# Shaping a nanobody against a Hexamita EF hand protein

A glutamate in a loop is the landmark of this site on an EF hand domain-containing protein from Hexamita inflata. The starting nanobody meets it with CDR2, while CDR3 lies against nearby helices. All structures and binding outcomes here come from computation, not measurement.

Target sequence, possibly a single domain: MKFIKPDVDKCRQAFEAIDTDKSGTLDIKELITAFAKMGINLTHQEFLVYLSLVDQNGDAQMNFEEFRHFMYILQNASLKDKAKIIFLSTDSDCSGTIDKKELARLFKKLELNISEQKIGELVESAADQKDGTLSYEMFQALVKKISE

Starting nanobody: QVQLVESGGGLVQAGGSLRLACIASGRTFSNYKMAWFRQAPGKEREFVAAIGPRGKTTYYGESVKGRFTISRDNAKNTVYLQMNRLKPEDTAVYFCAATKDFLAFVLDEDDYDFWGQGTQVTVSS

Co-folded model of the target and the binder:
């Protein structure tokens, strides 16, 4: 599966339009207001979930890179598709694949009892690409196996 | 299957502290993400805090960050919420919730399978 990569210029134009005080960050109130004007109907709870997925420093603000990541997630999945949302949130550079380090960080965050050695073995056995990255389909299969 | 019972609620003056506990009955408590939600009269239920199954990752709602601390003791099948510097707006019924779905969004109340009955916290000015 290929994901829509966010257009950097369009994302910057949208970001700057919302960031009217030029603070360099967007709060949830600014985002809700701007998206309502654009006809995008996300609830406050949905915005909080998206913010929690991209807000790396926990300050309840989005800088441009977090905003671009948010748009990547929004364009490619609904919050009802949890496995896809988790994959897209882990893919912070919007490349369409996740690597061993990203997967290890995710599994630590989820507190899965899987060693770094075992994570490496899972990535090697699942990866189709020479660089040892996982596509969404391979990630989805891995999650299904862990859930069994 | 888990049953959850909250305790520790009560009346406290603003600026004070309370410690809530949620005792889980049933097996495999250490496999559950645990959370606290709260609901004030006339308002929707609001996420307060969550903690991973092994207690290594914690999450806080913005309105409580820095004042509340979630912790767990898996040997006692108990999750705690230490509430400091309480404000009148913290007045609510506080609910303990649990899920073993590791993909669950900790902020989304619909992702939790088991709920306690709630304990009332009242903060007077």
């Amino acid at each position: 599966m290929k994901f829509i990569k966010p257009d950097v210029d369009k994302c910057r134009q949208a970001f700057e339009a919302i960031d009217t005080d030029k603070s360099g960050t967007l709060d949830i109130k600014e985002l809700i207001t701007a998206f309502a004007k654009m006809g995008i109907n996300l609830t406050h709870q949905e915005f909080l979930v998206y913010l929690s997925l991209v807000d790396q420093n926990g300050d309840a603000q989005m800088n441009f890179e977090e905003f671009r990541h948010f748009m990547y997630i929004l364009q490619n999945a609904s919050l009802k598709d949890k496995a896809k949302i988790i994959f897209l949130s882990t893919d912070s550079d919007c490349s369409g694949t996740i690597d061993k380090k990203e997967l290890a960080r995710l599994f630590k965050k989820l507190e899965l009892n899987i060693s770094e050695q075992k994570i490496g073995e899972l990535v090697e056995s699942a990866a189709d690409q020479k660089d040892g990255t996982l596509s969404y389909e391979m990630f989805q299969a891995l999650v299904k196996k862990i859930s069994e | 299957q888990v049953q959850l019972v909250e305790s520790g609620g009560g009346l406290v003056q603003a600026g004070g502290s309370l410690r809530l506990a949620c005792i889980a009955s049933g097996r495999t408590f250490s496999n559950y993400k645990m959370a606290w939600f709260r609901q004030a009269p006339g308002k929707e239920r609001e996420f307060v805090a969550a903690i991973g199954p092994r207690g290594k990752t914690t999450y806080y709602g913005e309105s409580v960050k820095g004042r509340f601390t979630i912790s767990r003791d898996n040997a006692k099948n108990t999750v705690y919420l230490q509430m400091n510097r309480l404000k009148p707006e913290d007045t609510a019924v506080y609910f303990c919730a649990a899920t073993k779905d590791f993909l669950a969004f900790v902020l989304d109340e619909d992702d939790y399978d088991f709920w306690g009955q709630g304990t009332q916290v009242t903060v007077s000015s």

Numbering is sequential along each chain, not by an antibody scheme. Each step changes the template, the best nanobody so far.

## CDR1, CDR2 and the target's loop

N31 has no steady contact, G52 grazes the landmark, target E111, R54 holds that glutamate, and L107 touches target Q45, L48 and S52. What does N31D/G52L/R54K/L107F do? It is predicted to boost binding and becomes the template. D31 hydrogen-bonds to target N113, L52 covers target L110 and E111, K54 keeps arginine's contacts, and F107 rests on target V49. Added nonpolar contact may help, though no change is isolated.

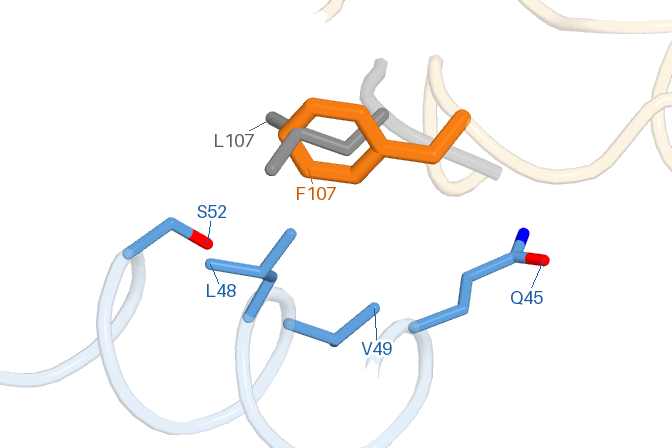
L107F beside target Q45, L48, V49 and S52, with the old side chain gray, the new one orange and the target blue. These views use one predicted model apiece and draw its polar contacts as dashes; the text goes by what most predictions agree on, which may be fewer bonds.

S30 and K54 make backbone hydrogen bonds with target N113 and E111, respectively. How does S30N/K54D fare? It is predicted to diminish binding sharply, leaving no reliable placement. An aspartate beside the target's glutamate may be repelled.

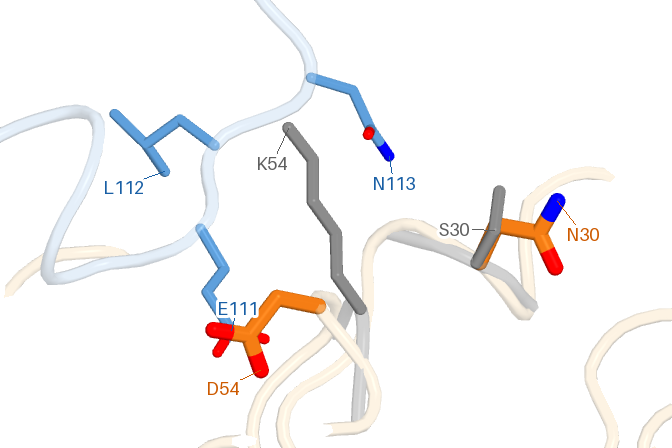
S30N/K54D overlaid on the earlier design's pose, near target E111, L112 and N113.

What about D31P/L52D, replacing the partner of target N113 and the leucine on target L110 and E111? Predicted binding falls steeply, and the docking becomes uncertain. Proline cannot offer aspartate's side-chain hydrogen bond, and D52 would put charge against a target leucine.

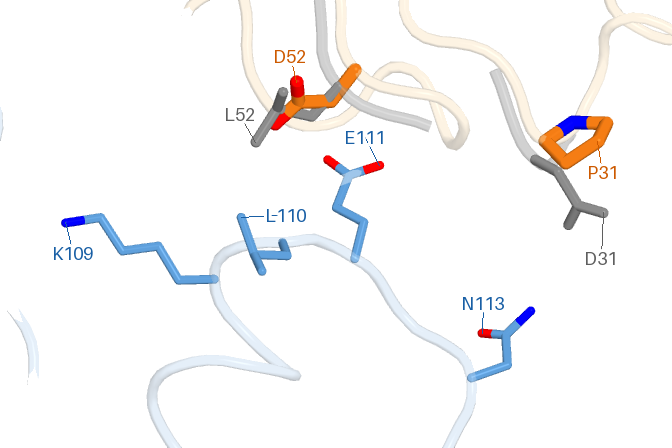
L52D and D31P with target K109, L110, E111 and N113.

S30D/L52R/G55A alters that same binder leucine and the residues whose backbones bond with target N113 and E111. What follows? Binding is predicted to diminish greatly, with no dependable complex. Arginine may suit the nonpolar contact poorly, or the turn may need glycine's flexibility.

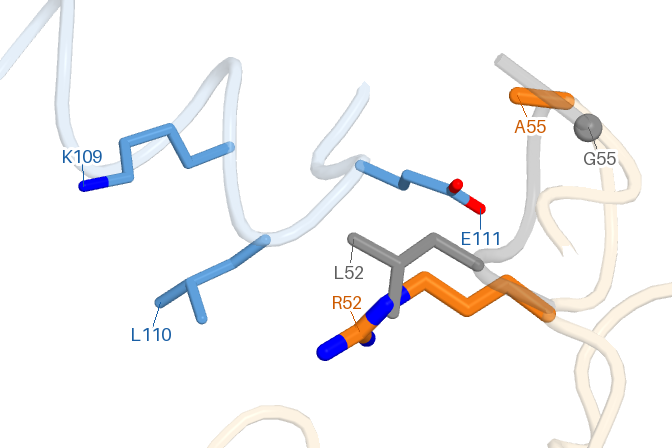
L52R and G55A with target K109, L110 and E111.

K54 and G55 both bond to target E111 through the backbone. Where does K54R/G55Y lead? To a large predicted loss, without a trustworthy pose. The starting design accommodated R54, so suspicion falls on tyrosine in the turn.

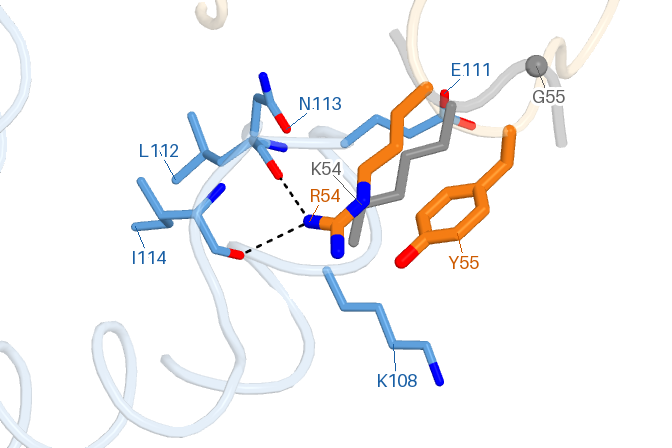
K54R and G55Y near target K108 and E111 through I114.

## CDR3 and its neighbors along the helices

D108 forms a salt bridge with target K82, while D110 has no lasting partner. What comes of D108F/D110E? The pair is predicted to boost binding and is carried forward. F108 lies against target Q45, E46 and V49, and binder E110 stays free. Covering this helix plausibly outweighs the salt bridge, though K54 also gains a bond to target L112's backbone.

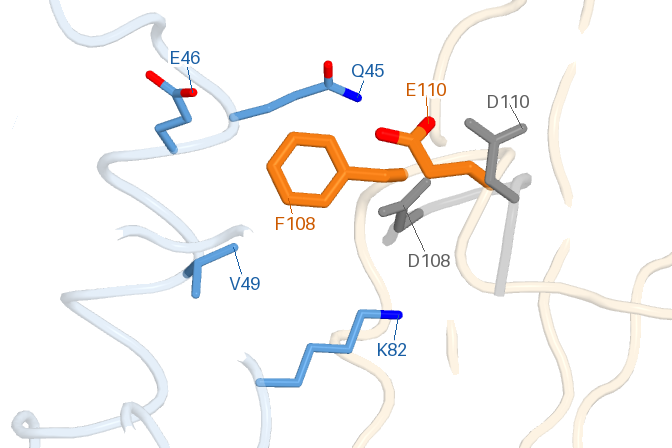
D108F and D110E with target Q45, E46, V49 and K82.

L52, K56 and T57 all touch target E111. How does the smaller trio L52G/K56T/T57S compare? It is predicted to diminish binding. T56 and S57 still hydrogen-bond to the glutamate, but G52 hardly reaches it, suggesting that close packing matters too.

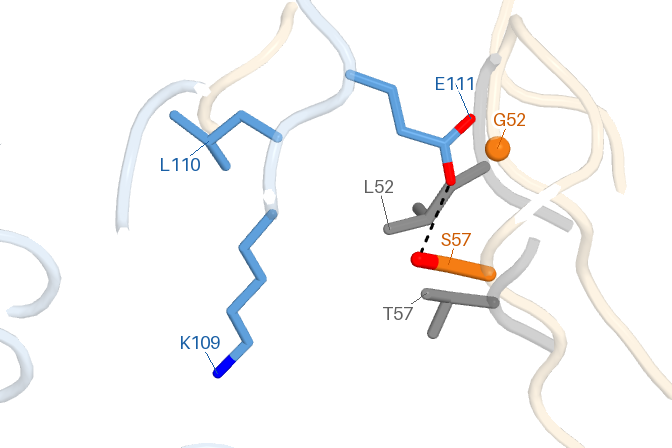
T57S and L52G with target K109, L110 and E111.

Y59 brushes target S52, and binder F107 spans target L48, V49 and S52 while bonding to Q45. What happens with Y59H/F107I? Predicted binding drops. H59 has no steady contact, and I107 touches only target Q45 and V49, without the backbone bond. Isoleucine probably covers this helix less well than a ring.

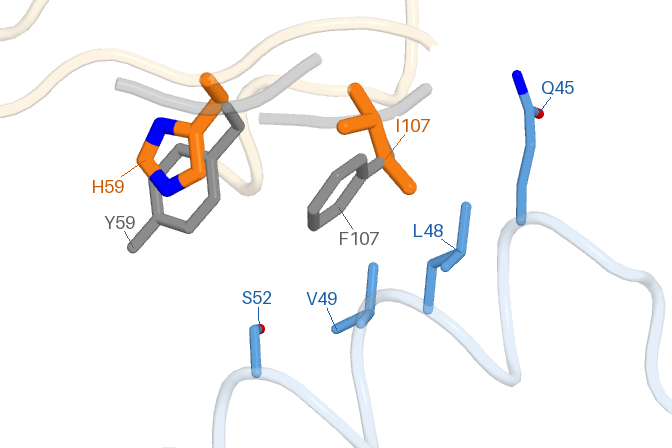
F107I and Y59H with target Q45, L48, V49 and S52.

Binder F105 sits among target V49, L79, K82 and I85, while binder F107 and F108 cover the helix bearing V49. What is the effect of F105N/F107L/F108N? It is predicted to diminish binding. N105 and L107 pack only against target V49, N108 disengages, and binder D111 loses its salt bridge to target K82. Lost nonpolar coverage is a likely cause.

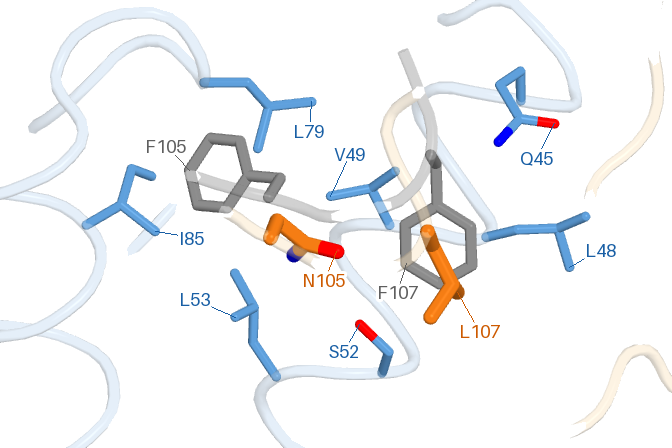
F107L and F105N with target Q45, L48, V49, S52, L53, L79 and I85.

What if D31N/F105N replaces that same F105, along with the aspartate bonded to target N113? Predicted binding is about unchanged, and the template stays. N31 only grazes its partner and N105 keeps just target V49, but F108 reaches target L79 and binder E110 pairs with target K80. These may compensate, and the previous loss probably owes more to binder positions 107 and 108.

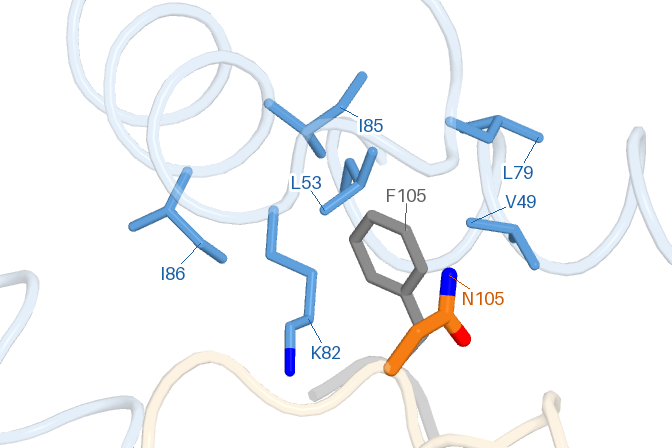
F105N with target V49, L53, L79, K82, I85 and I86.

## The rim of the interface

P53 lightly touches target L110 and E111, as Y59 does target S52. Does P53S/Y59Q matter? Binding is predicted to hold roughly steady, so the template is kept. S53 bonds to target E111's backbone and Q59 remains marginal. Both positions seem to tolerate these neutral polar residues.

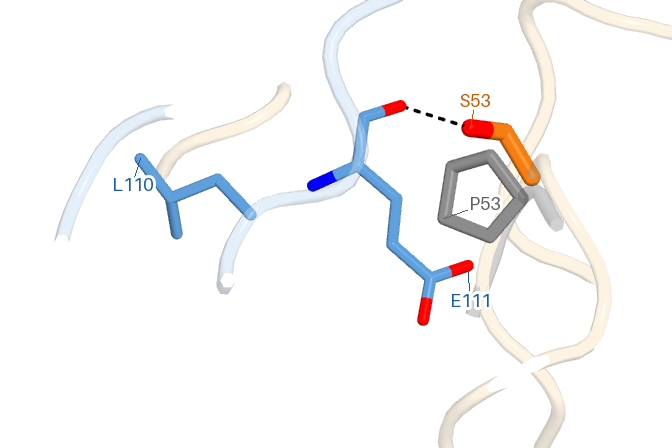
P53S beside target L110 and E111.

How about P53D/K54R, changing that proline and the lysine bonded to target E111 and L112? It is predicted to diminish binding severely, and no convincing pose emerges. Since S53 and R54 have each been accommodated, negative charge near the target's glutamate is the likelier culprit.

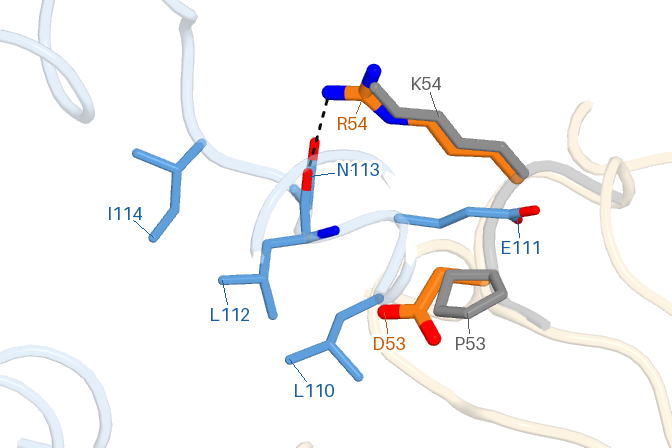
K54R and P53D near target L110 through I114.

Neither T28 nor T99 steadily touches the target. What might T28G/T99V do? It is predicted to boost binding and enters the template. Neither new residue makes steady contact, and S30 merely switches to a backbone bond with target N113. The contacts do not explain the gain.

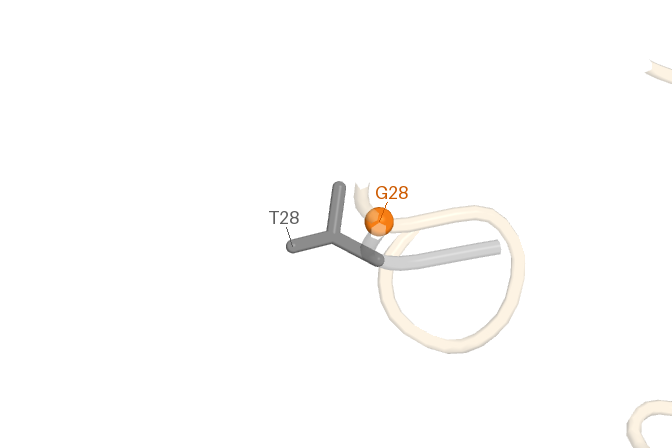
T28G, with no target residue close enough to draw.

## The nonpolar face and its surroundings

S30R/F105L/F107L/F108Y replaces the serine on target N113 and the rings covering target Q45, L48, V49, L79, K82 and I85. With what result? Predicted binding diminishes greatly. R30 disengages, L105 keeps only target I85, L107 skims its helix, and Y108 touches target V49 and L79. Binder D111 also loses its salt bridge. The interface seems to loosen in several places at once.

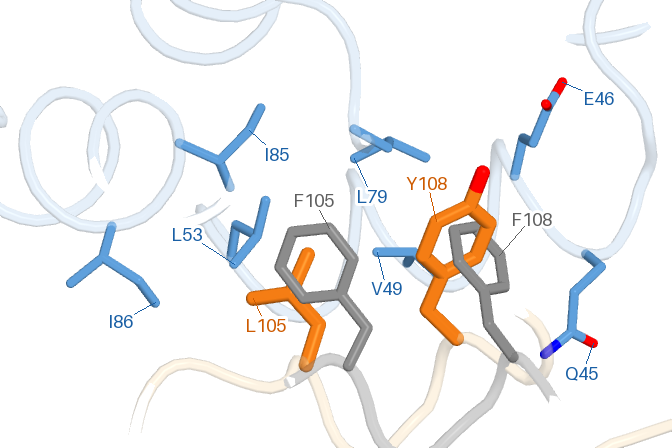
F105L and F108Y with target Q45, E46, V49, L53, L79, I85 and I86.

L103 nestles against target A83, I86 and V143, while binder K33 and Y112 lack steady contacts. Where does K33R/L103I/Y112L leave things? It is predicted to boost binding and becomes the template. I103 adds target K82, and the other two remain free. Binder F47, Y59 and E62 settle onto target L48, S52 and H44, respectively, so the whole nanobody may sit more snugly.

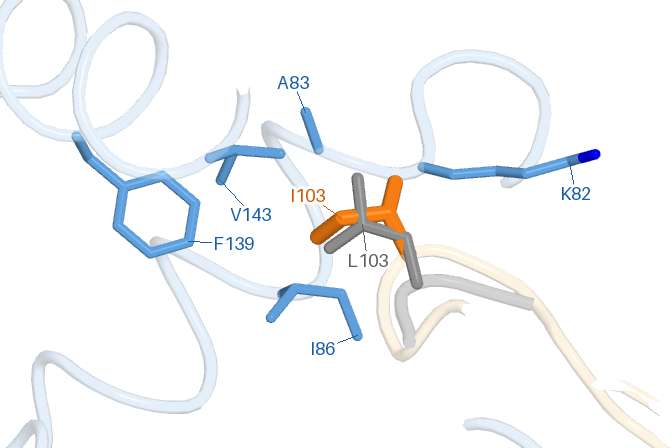
L103I with target K82, A83, I86, F139 and V143.

L52 covers target L110 and E111, and T57 bonds to the latter. How does L52G/T57S fare with K56 retained? Binding is again predicted to diminish. S57 preserves the hydrogen bonds while G52 scarcely touches, pointing to the missing leucine.

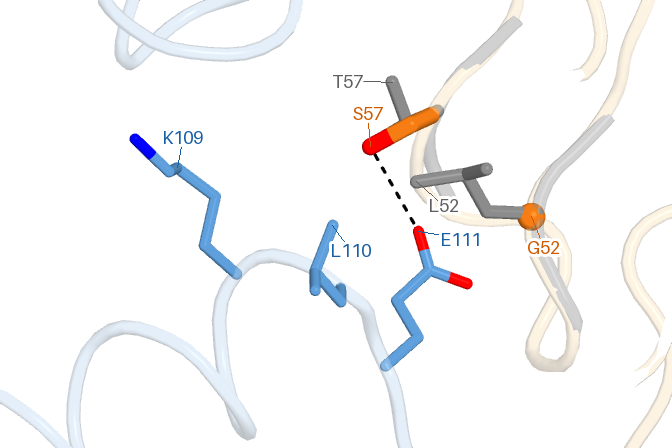
T57S and L52G beside target K109, L110 and E111.

Binder F102 lies among target F107, L110, L112 and I146, and the binder's own F107 covers target L48, V49 and S52. What does F102L/F107A bring? A large predicted drop in binding. L102 gains target V143 but loses target F107 and I146, while A107 hardly reaches its helix. Both patches probably favor larger side chains.

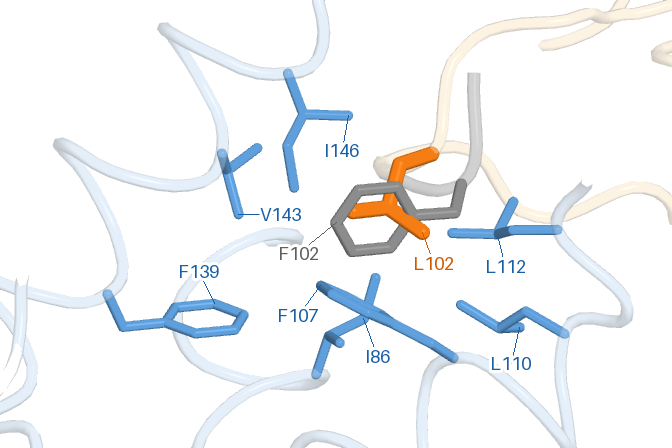
F102L with target I86, F107, L110, L112, F139, V143 and I146.

G55L/F102L/I103T/F107Y alters those same rings, the glycine on target E111, and the isoleucine on target K82, A83, I86 and V143. What is the outcome? It is predicted to diminish binding drastically, with no credible docking. A crowded turn or a more polar CDR3 could be responsible.

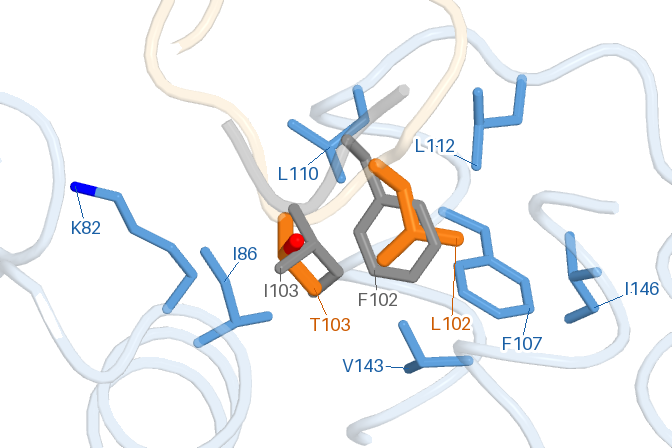
F102L and I103T with target K82, I86, F107, L110, L112, V143 and I146.

## What this target wants

The best design carries N31D/G52L/R54K/L107F, D108F/D110E, T28G/T99V and K33R/L103I/Y112L. It is confidently modelled and predicted to bind far better than the start.

Its sequence: QVQLVESGGGLVQAGGSLRLACIASGRGFSDYRMAWFRQAPGKEREFVAAILPKGKTTYYGESVKGRFTISRDNAKNTVYLQMNRLKPEDTAVYFCAAVKDFIAFVFFEEDLDFWGQGTQVTVSS

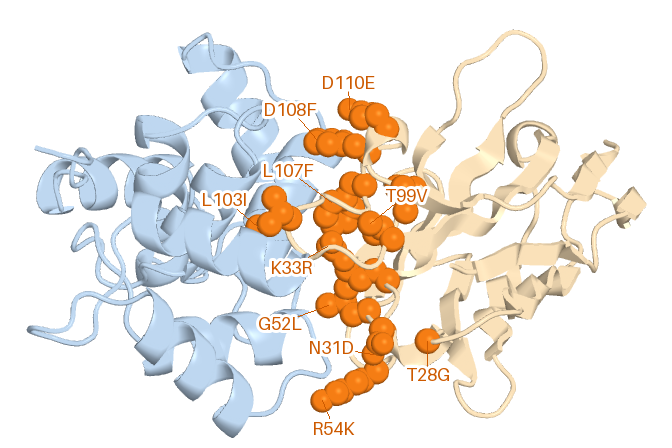
The final complex, with the target pale blue, the binder pale orange and side chains that differ from the start as orange spheres.

Around target E111, the predictions favor hydrogen bonds from binder residues 54 to 57, leucine at 52 and glycine at 55. Every variant with aspartate at 52, 53 or 54, or without G55, lost its reliable pose, though always alongside other changes. Binder S30 and D31 reach target N113, and designs replacing the serine fared poorly.

In CDR3, they favor large nonpolar side chains: F102 by target L110 and L112, I103 by target A83 and I86, and F107 and F108 along the helix bearing target V49. Binder D111 supplies an opposite charge for target K82. F105 contacts both sides of this surface but appears more negotiable. Avoid shrinking the rings at binder positions 102 and 107, crowding the CDR2 turn, or placing acid beside the target's glutamate.